The target is the Mut7-C RNAse domain-containing protein.

Target sequence: MRERFVADSMLGTLAKWLRILGYDVLYFRQIRDEDLILTARKEGRILLTRDKELARKFENSLYIPYLSTKDQLRFVVKRFGLNADGFLSRCAIDNSPLERVPKEEVVGKVPEGVLERVDEFWRCPVCGRIYWRGTHVREMENWLRELGLI

Starting binder: QESLRERYQRLIERLEARTPENPLAGIAKYRLEEVVDDAAAFEANLEEMRELFRANGYSEEKFREYFD

Backbone model:
Amino acid sequence: MRERFVADSMLGTLAKWLRILGYDVLYFRQIRDEDLILTARKEGRILLTRDKELARKFENSLYIPYLSTKDQLRFVVKRFGLNADGFLSRCAIDNSPLERVPKEEVVGKVPEGVLERVDEFWRCPVCGRIYWRGTHVREMENWLRELGLI
Amino acid sequence: QESLRERYQRLIERLEARTPENPLAGIAKYRLEEVVDDAAAFEANLEEMRELFRANGYSEEKFREYFD
């Protein structure tokens, strides 16, 4: 079973990256501390936070002392022994599991050059966002390589 | 007509069904589950959830889809 998280409002970019690695991470733009703790407790999630006082209020939490997303991600990956086995399995925006979709279903929804170079596509069933291995994913792959995850 | 308990149960079931598409519905469900049959606490929770939805970009119309 993969770890599940909830991230405080200051960690939106970290949440997106963890989702790209395939981890279930809840994130809300605005939310009270009590509701974060309530969600984490009810769902057995690890609370990721930049707020020391919040981390002290809830035992299953991790205080993240770093400002940069790169350092935050490295810290969390090392702390919990995370891996990239779930890469491209979860929507970075909605946290929903992605579904594999046939190339013909994305015609007219992605740039034509992508259709000529890429055969594998995934779609978020909530927002409809299409994912594929492209330039931005390549940057993430380089990042994951730096972290030793691939 | 509909008792407070029946309204709670109906809303909890709807919120649970909508949680996969909107985790805020999950939070709302958990808050309602902590409230005893108390009309004032119920209304206070609805107002807090309305503000939570608004703060996260949901229109009043969208909010009512969860709570009406």
């Amino acid at each position: 079973m993969r770890e599940r998280f909830v991230a405080d409002s200051m960690l939106g970019t970290l949440a997106k990256w963890l989702r790209i690695l395939g981890y279930d991470v809840l994130y809300f733009r605005q939310i009270r501390d009590e509701d974060l703790i309530l969600t984490a407790r009810k769902e057995g999630r690890i609370l990721l936070t930049r707020d020391k006082e919040l981390a002290r209020k809830f035992e299953n939490s991790l205080y993240i002392p770093y400002l940069s997303t790169k350092d935050q991600l490295r810290f969390v990956v090392k702390r919990f022994g995370l891996n990239a086995d779930g890469f491209l399995s979860r929507c970075a925006i909605d946290n929903s599991p992605l579904e594999r979709v046939p190339k013909e279903e994305v015609v007219g929804k992605v740039p034509e050059g992508v259709l000529e170079r890429v055969d594998e596509f995934w779609r978020c069933p909530v927002c409809g966002r299409i994912y594929w291995r492209g330039t931005h994913v390549r940057e993430m792959e380089n990042w994951l390589r730096e972290l030793g995850l691939i | 007509q509909e008792s407070l308990r029946e309204r709670y149960q109906r809303l909890i079931e709807r919120l649970e069904a909508r949680t996969p598409e909107n985790p805020l519905a999950g939070i709302a469900k958990y808050r309602l589950e902590e409230v005893v049959d108390d009309a004032a606490a119920f209304e206070a929770n609805l107002e807090e959830m309305r503000e939570l939805f608004r703060a996260n970009g949901y229109s009043e119309e969208k909010f009512r889809e969860y709570f009406d």

All structures and outcomes here are computed predictions rather than measurements, and real binding may differ.

Is T19R a mutation I'd regret ordering? No, it improves predicted binding over the starting binder. T19, in the binder's first helix, has no steady contact with the target, whereas the longer, positively charged arginine forms a salt bridge with target E43. Elsewhere, binder I27 gains contact with target I31, and binder E33 pairs with target K42, so the benefit need not come from the arginine's own bridge. This variant becomes the baseline, the design on which further mutations are made.

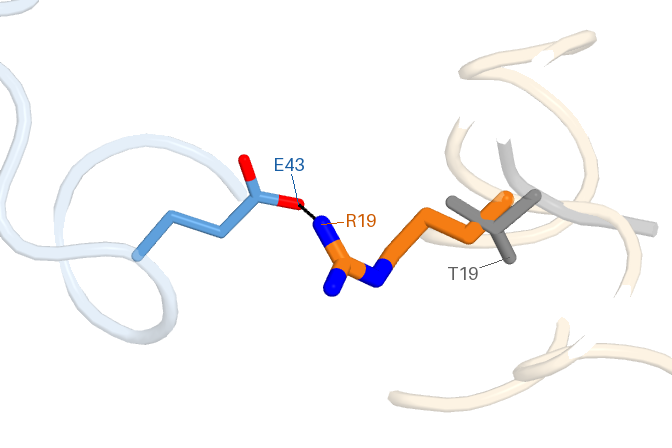
T19R beside target E43, with the old side chain in gray, the new one in orange and the target residue in blue. Only one of the repeated predictions is pictured each time, with dashes for its possible hydrogen bonds; the text goes by what most predictions agree on, which may be fewer bonds.

Is P23S/Y30R/E60D a better binder than the baseline, a worse one, or equivalent? It is predicted to be far worse. In the baseline's second helix, P23 rests against target L26 and F28, while Y30 lies against target L38, K42 and E43 and hydrogen-bonds to that glutamate. Binder E60, in the fourth helix, has no steady contact. The variant cannot be placed reliably on the target. The two interface mutations are the likelier causes, though this variant cannot separate them.

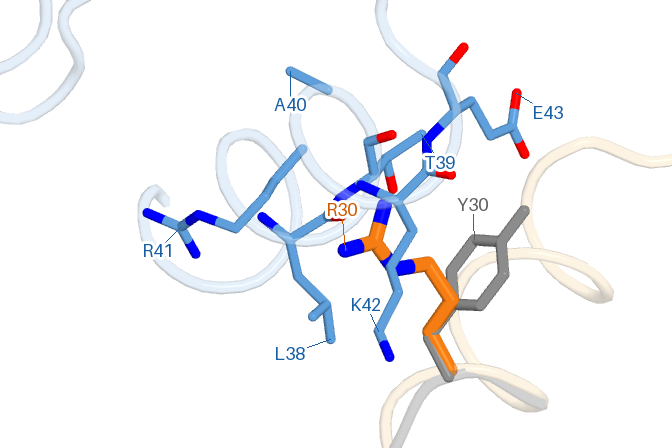
Y30R, with the variant laid onto the earlier design's pose, near target L38 through E43.

Does R31Q bind the target less well than the baseline? Yes, far less well in the prediction. Binder R31, in the second helix, forms a salt bridge with target D35 while sitting near the like-charged target R32. Glutamine removes the charge, and no dependable binding arrangement emerges. This suggests that the attraction to the aspartate outweighs any repulsion from the neighboring arginine.

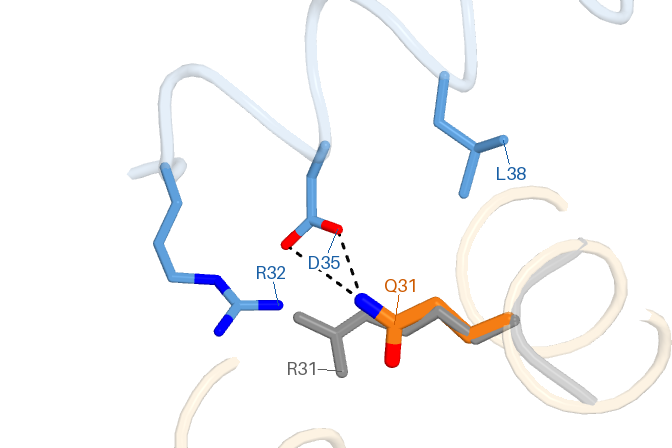
R31Q with target R32, D35 and L38.

True or false: with Y30R alone, the binder no longer binds as well as the baseline. True, predicted binding is far weaker. This one mutation is enough to leave the binder's placement uncertain. Arginine might seem a good partner for target E43, but it probably cannot replace a flat aromatic ring lying against target L38 and K42.

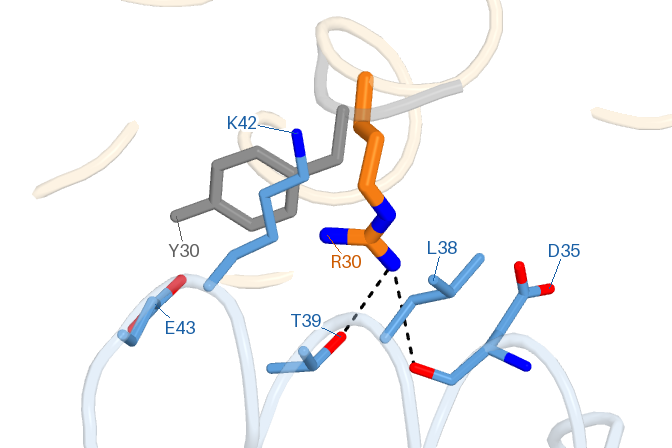
Y30R with target D35, L38, T39, K42 and E43.

Would I regret ordering R19P? Not really; predicted binding is about the same. Proline at this first-helix position gives up the salt bridge to target E43 and makes no steady contact in its place. The bridge therefore appears dispensable, and the contacts do not explain why proline does as well as arginine when threonine does not. The baseline keeps R19.

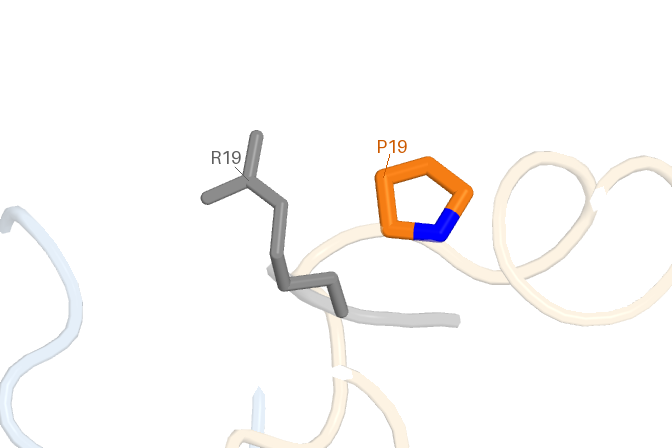
R19P, with the old binder laid onto the new pose and no target residue near enough to draw.

Evaluate L24F/I27W: better binder, worse binder, or equivalent? Worse, by prediction. Both positions lie in the binder's second helix, where F24 meets target F28 just as leucine does. Binder I27 touches target F28, I31 and D35, but tryptophan keeps only D35, to which it adds a hydrogen bond. Binder P23 also loses contact with target L26. The larger rings may fit this hydrophobic patch poorly, though neither can be blamed alone.

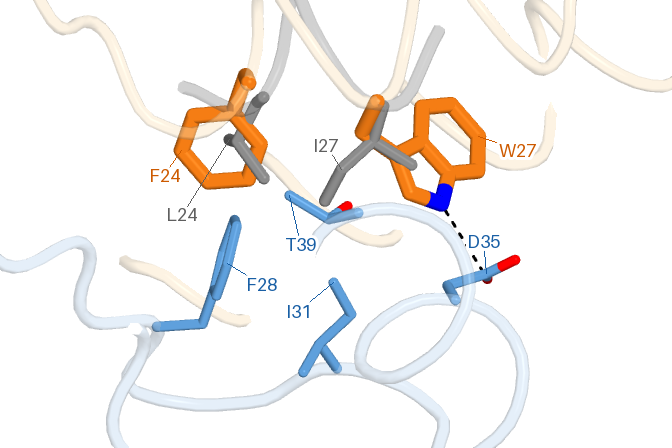
I27W and L24F with target F28, I31, D35 and T39.

Does A55G/N56Y bind less well than the baseline? Yes, it is expected to bind less well. In the baseline's third helix, A55 sits against target Q30, and N56 hydrogen-bonds to the backbone of target R29 and Q30. The variant docks differently, with G55 only grazing target L26, Y27 and F28, and Y56 lying against target L26, F28, T39 and E43. The new packing apparently fails to make up for the lost hold on the target's loop.

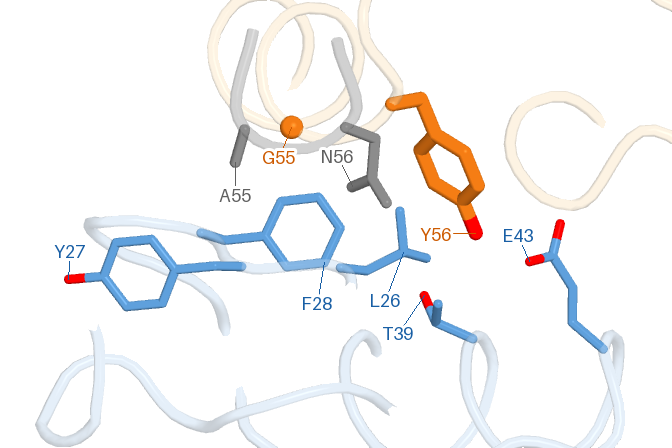
N56Y and A55G, with the old binder laid onto the new pose, near target L26, Y27, F28, T39 and E43.

True or false: P20A/P23E/A55E no longer binds as well as the baseline. True, its computed binding is weaker. Binder position 20, in the first helix, skims target S96 before and after, with alanine also brushing target V126. Binder E23 keeps proline's contacts with target L26 and F28 and adds a hydrogen bond to target N95. Binder E55 stays against target Q30 and gains a backbone hydrogen bond to target R29. These contacts do not explain the decline.

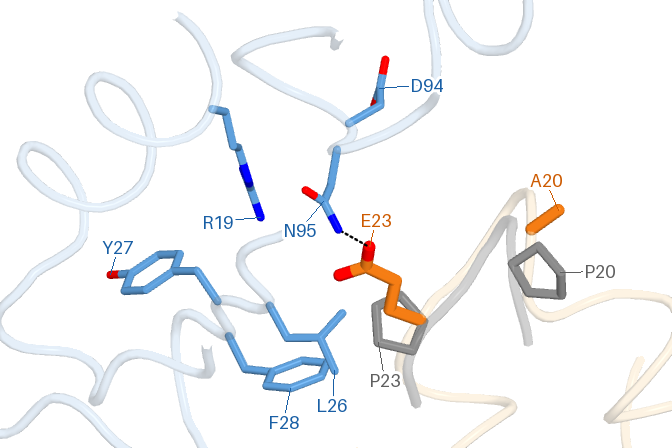
P23E and P20A with target R19, L26, Y27, F28, D94 and N95.

Is A55Q an order I'd regret, as far as binding goes? Not really; modelled binding is essentially unchanged. Glutamine leans on target Q30 as alanine does, so this third-helix position seems to have room for a longer neutral side chain without profiting from it. The baseline keeps A55.

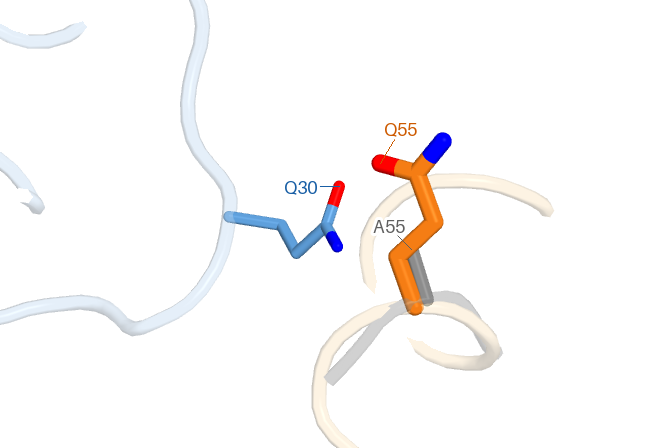
A55Q beside target Q30.

How does I27V/Y30R/N45R compare: better, worse, or equivalent? It is a far worse binder in the prediction. Baseline I27 and Y30 both sit in the interface, while N45, in the binder's third helix, has no steady contact. The variant has no trustworthy docked position. Y30R causes a similar drop alone, so little can be learned about the other two mutations.

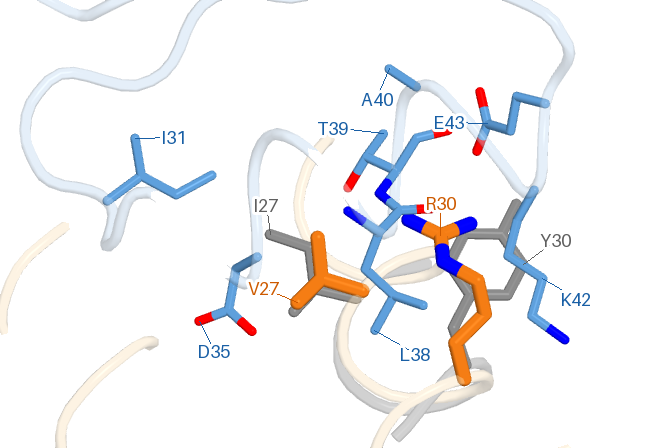
Y30R and I27V, with the variant laid onto the earlier design's pose, near target residues including I31, D35, L38, K42 and E43.

Does Y30E/E34Q/A55Y bind less well than the baseline? Yes, predicted binding is far poorer. The mutations remove the binder's Y30 ring, neutralize its second-helix E34, which only brushes target L38 and K42, and add bulk beside target Q30. The resulting complex is too uncertain to read for contacts. Losing Y30 is a plausible cause, but it is not isolated here.

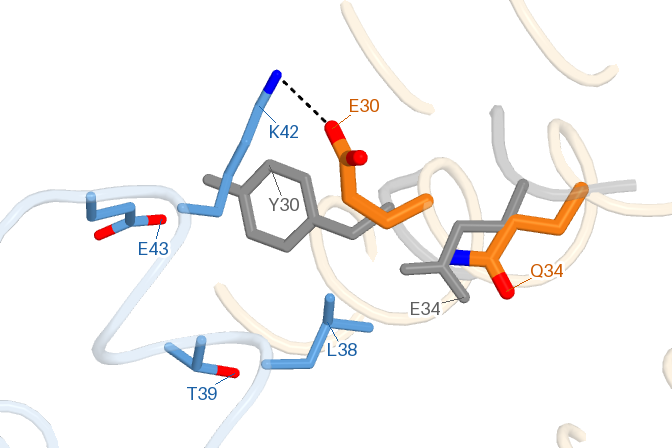
Y30E and E34Q with target L38, T39, K42 and E43.

True or false: with R19T/N56Y/G57E, binding falls below that of the baseline. True, and the predicted fall is large. The binder gives up the arginine that pairs with target E43 and the asparagine that holds the backbone of target R29 and Q30. Its G57, a loop residue in light contact with target R29, becomes a less flexible glutamate. No clear binding mode emerges, and any of the three mutations could contribute.

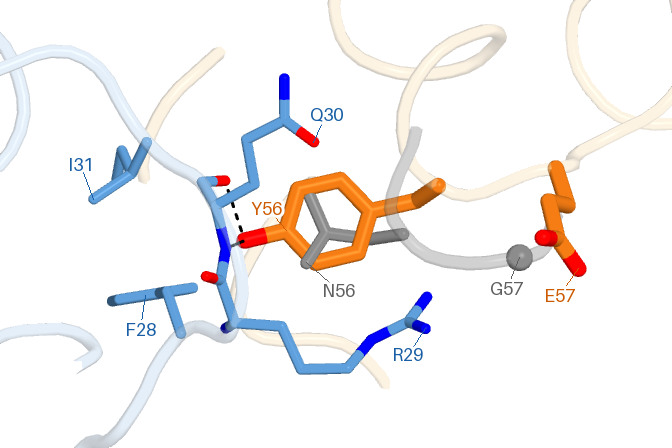
N56Y and G57E with target F28, R29, Q30 and I31.

Would I be sorry to have ordered P23F/A55Q? Probably; expected binding gets much worse. In the baseline, P23 fits against target L26 and F28 and A55 against target Q30, but the variant finds no reliable placement. Since A55Q alone changes little, P23F is the likely cause. Phenylalanine may be too large for this spot, or proline's rigid backbone may help position the second helix.

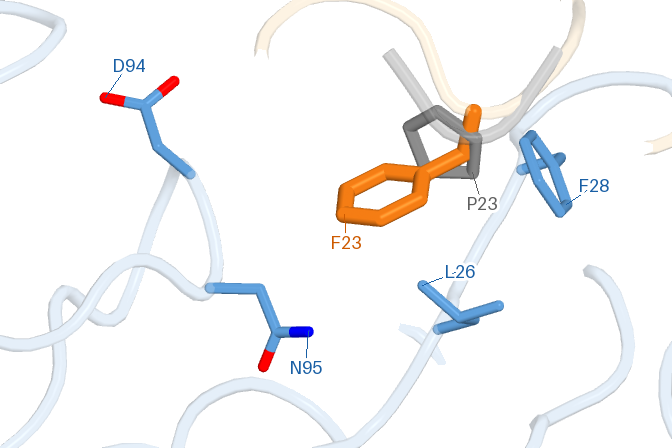
P23F with target L26, F28, D94 and N95.

Evaluate A25L: better binder, worse binder, or equivalent? Roughly equivalent, as computed. Although position 25 is in the binder's second helix, neither alanine nor leucine makes steady contact with the target, so the added hydrophobic bulk presumably has nothing to bind. The baseline keeps A25.

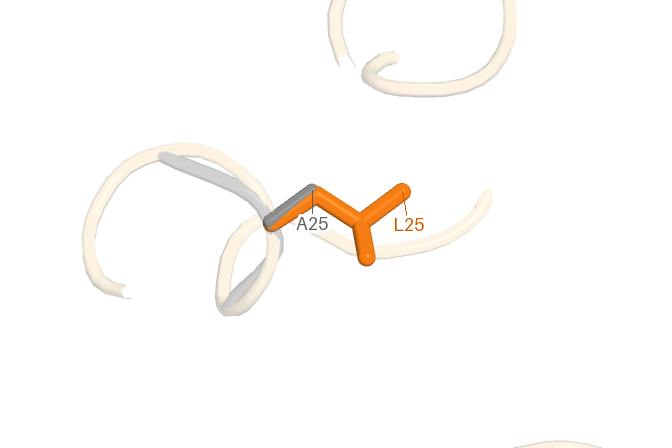
A25L, with no target residue near enough to draw.

Does Y30E by itself bind less well than the baseline? Yes, it is predicted to bind far less well. The tyrosine's contacts with target L38, K42 and E43 give way to an ill-defined complex. Glutamate could in principle pair with that lysine, but it lacks the ring and may be repelled by target E43.

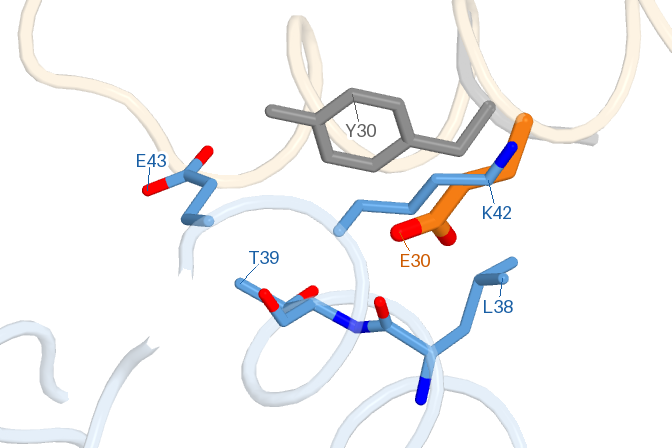
Y30E, with the variant laid onto the earlier design's pose, near target L38, T39, K42 and E43.

True or false: with Y30D, the binder no longer matches the baseline. True, modelled binding is much weaker. Aspartate is shorter still, and again the binder cannot be placed with any certainty. With both positive and negative replacements faring badly, the site by target L38, K42 and E43 seems to favor tyrosine's combination of a broad ring and an uncharged hydrogen-bond donor.

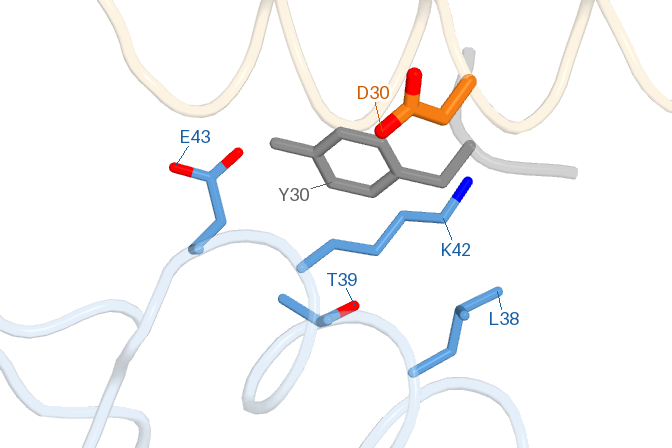
Y30D with target L38, T39, K42 and E43.

Is P23E/Y30R/N45K something I'd regret ordering? Probably; predicted binding drops sharply. Binder N45 has no steady contact to lose, but P23 covers target L26 and F28, and Y30 covers target L38, K42 and E43. The variant yields no convincing complex. Y30R could account for that by itself, and the accompanying mutations do not rescue it.

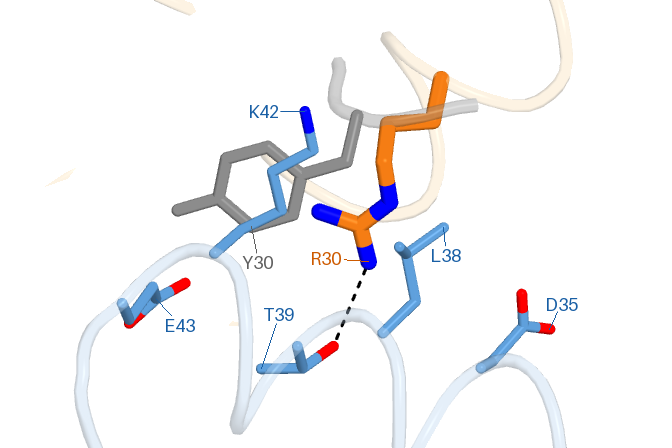
Y30R among target D35, L38, T39, K42 and E43.

Is Q1G/I27V a better binder, a worse one, or equivalent? It is predicted to be far better. Binder position 1, at the tip of the chain, has no steady target contact before or after. Valine, one carbon smaller than isoleucine, keeps the contacts with target F28 and D35 and lets go of target I31, while binder E34 gains a salt bridge to target K42. The smaller side chain may let the second helix settle more favorably, though neither mutation is tested alone. Both join R19 in the new baseline.

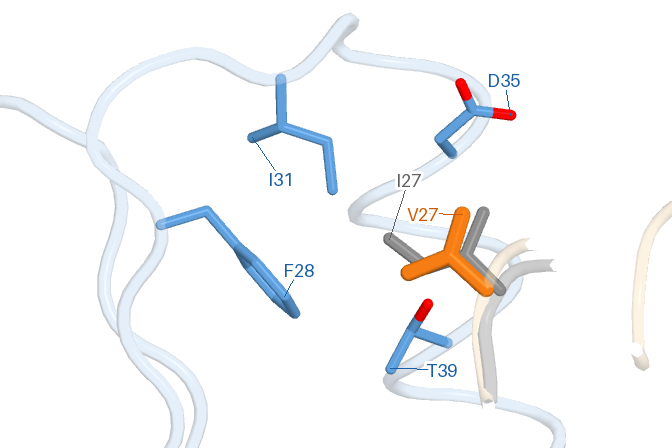
I27V with target F28, I31, D35 and T39.

Does Q9R/N45T/L52F bind less well than this baseline? No, it is expected to bind better. Binder positions 9 and 45, in the first and third helices, make no steady target contact in either form. In the binder's third helix, L52 only grazes target Q30 and I31, whereas phenylalanine nestles against target F28 and I31. Fuller coverage of this hydrophobic patch is a plausible explanation, although L52F is not isolated. All three mutations are kept.

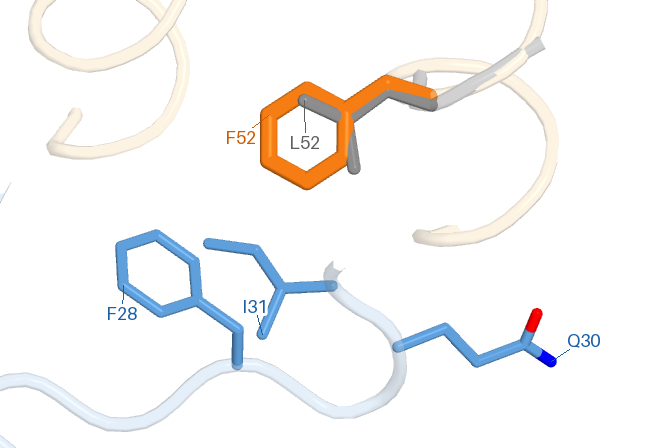
L52F with target F28, Q30 and I31.

The best design overall carries Q1G/Q9R/T19R/I27V/N45T/L52F. It is predicted to bind far better than the starting binder, and its interface is modelled with confidence.

Final binder: GESLRERYRRLIERLEARRPENPLAGVAKYRLEEVVDDAAAFEATLEEMREFFRANGYSEEKFREYFD

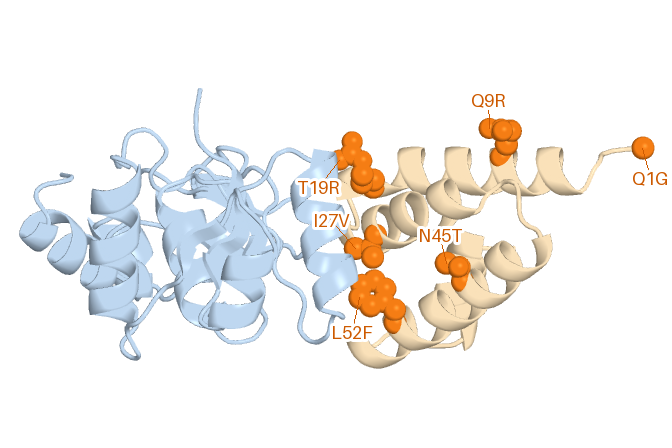
The whole final complex, with the target in pale blue, the binder in pale orange and the side chains that differ from the start as orange spheres.

Against this target, the predictions favor an interface carried by the binder's second and third helices. The clearest preferences are for tyrosine at binder position 30, lying against target L38, T39, K42 and E43 with a hydrogen bond to E43, and arginine at position 31, paired with target D35. Around them, binder E33 and E34 pair with target K42, and binder E48 with target R32. The bridge from binder R19 to target E43 appears optional.

The target's hydrophobic patch of L26, F28 and I31 seems to favor closely sized nonpolar partners: proline at binder position 23, leucine at 24, a compact valine at 27 and phenylalanine at 52. Binder N56 supplies hydrogen bonds to the backbone of target R29 and Q30, and position 55 accepts alanine or glutamine. Most of these preferences come from combined mutations and are less certain.

The predictions argue most strongly against a charged residue at binder position 30 or losing the arginine at 31. More tentatively, they disfavor bulky aromatic rings at positions 23, 27 and 56.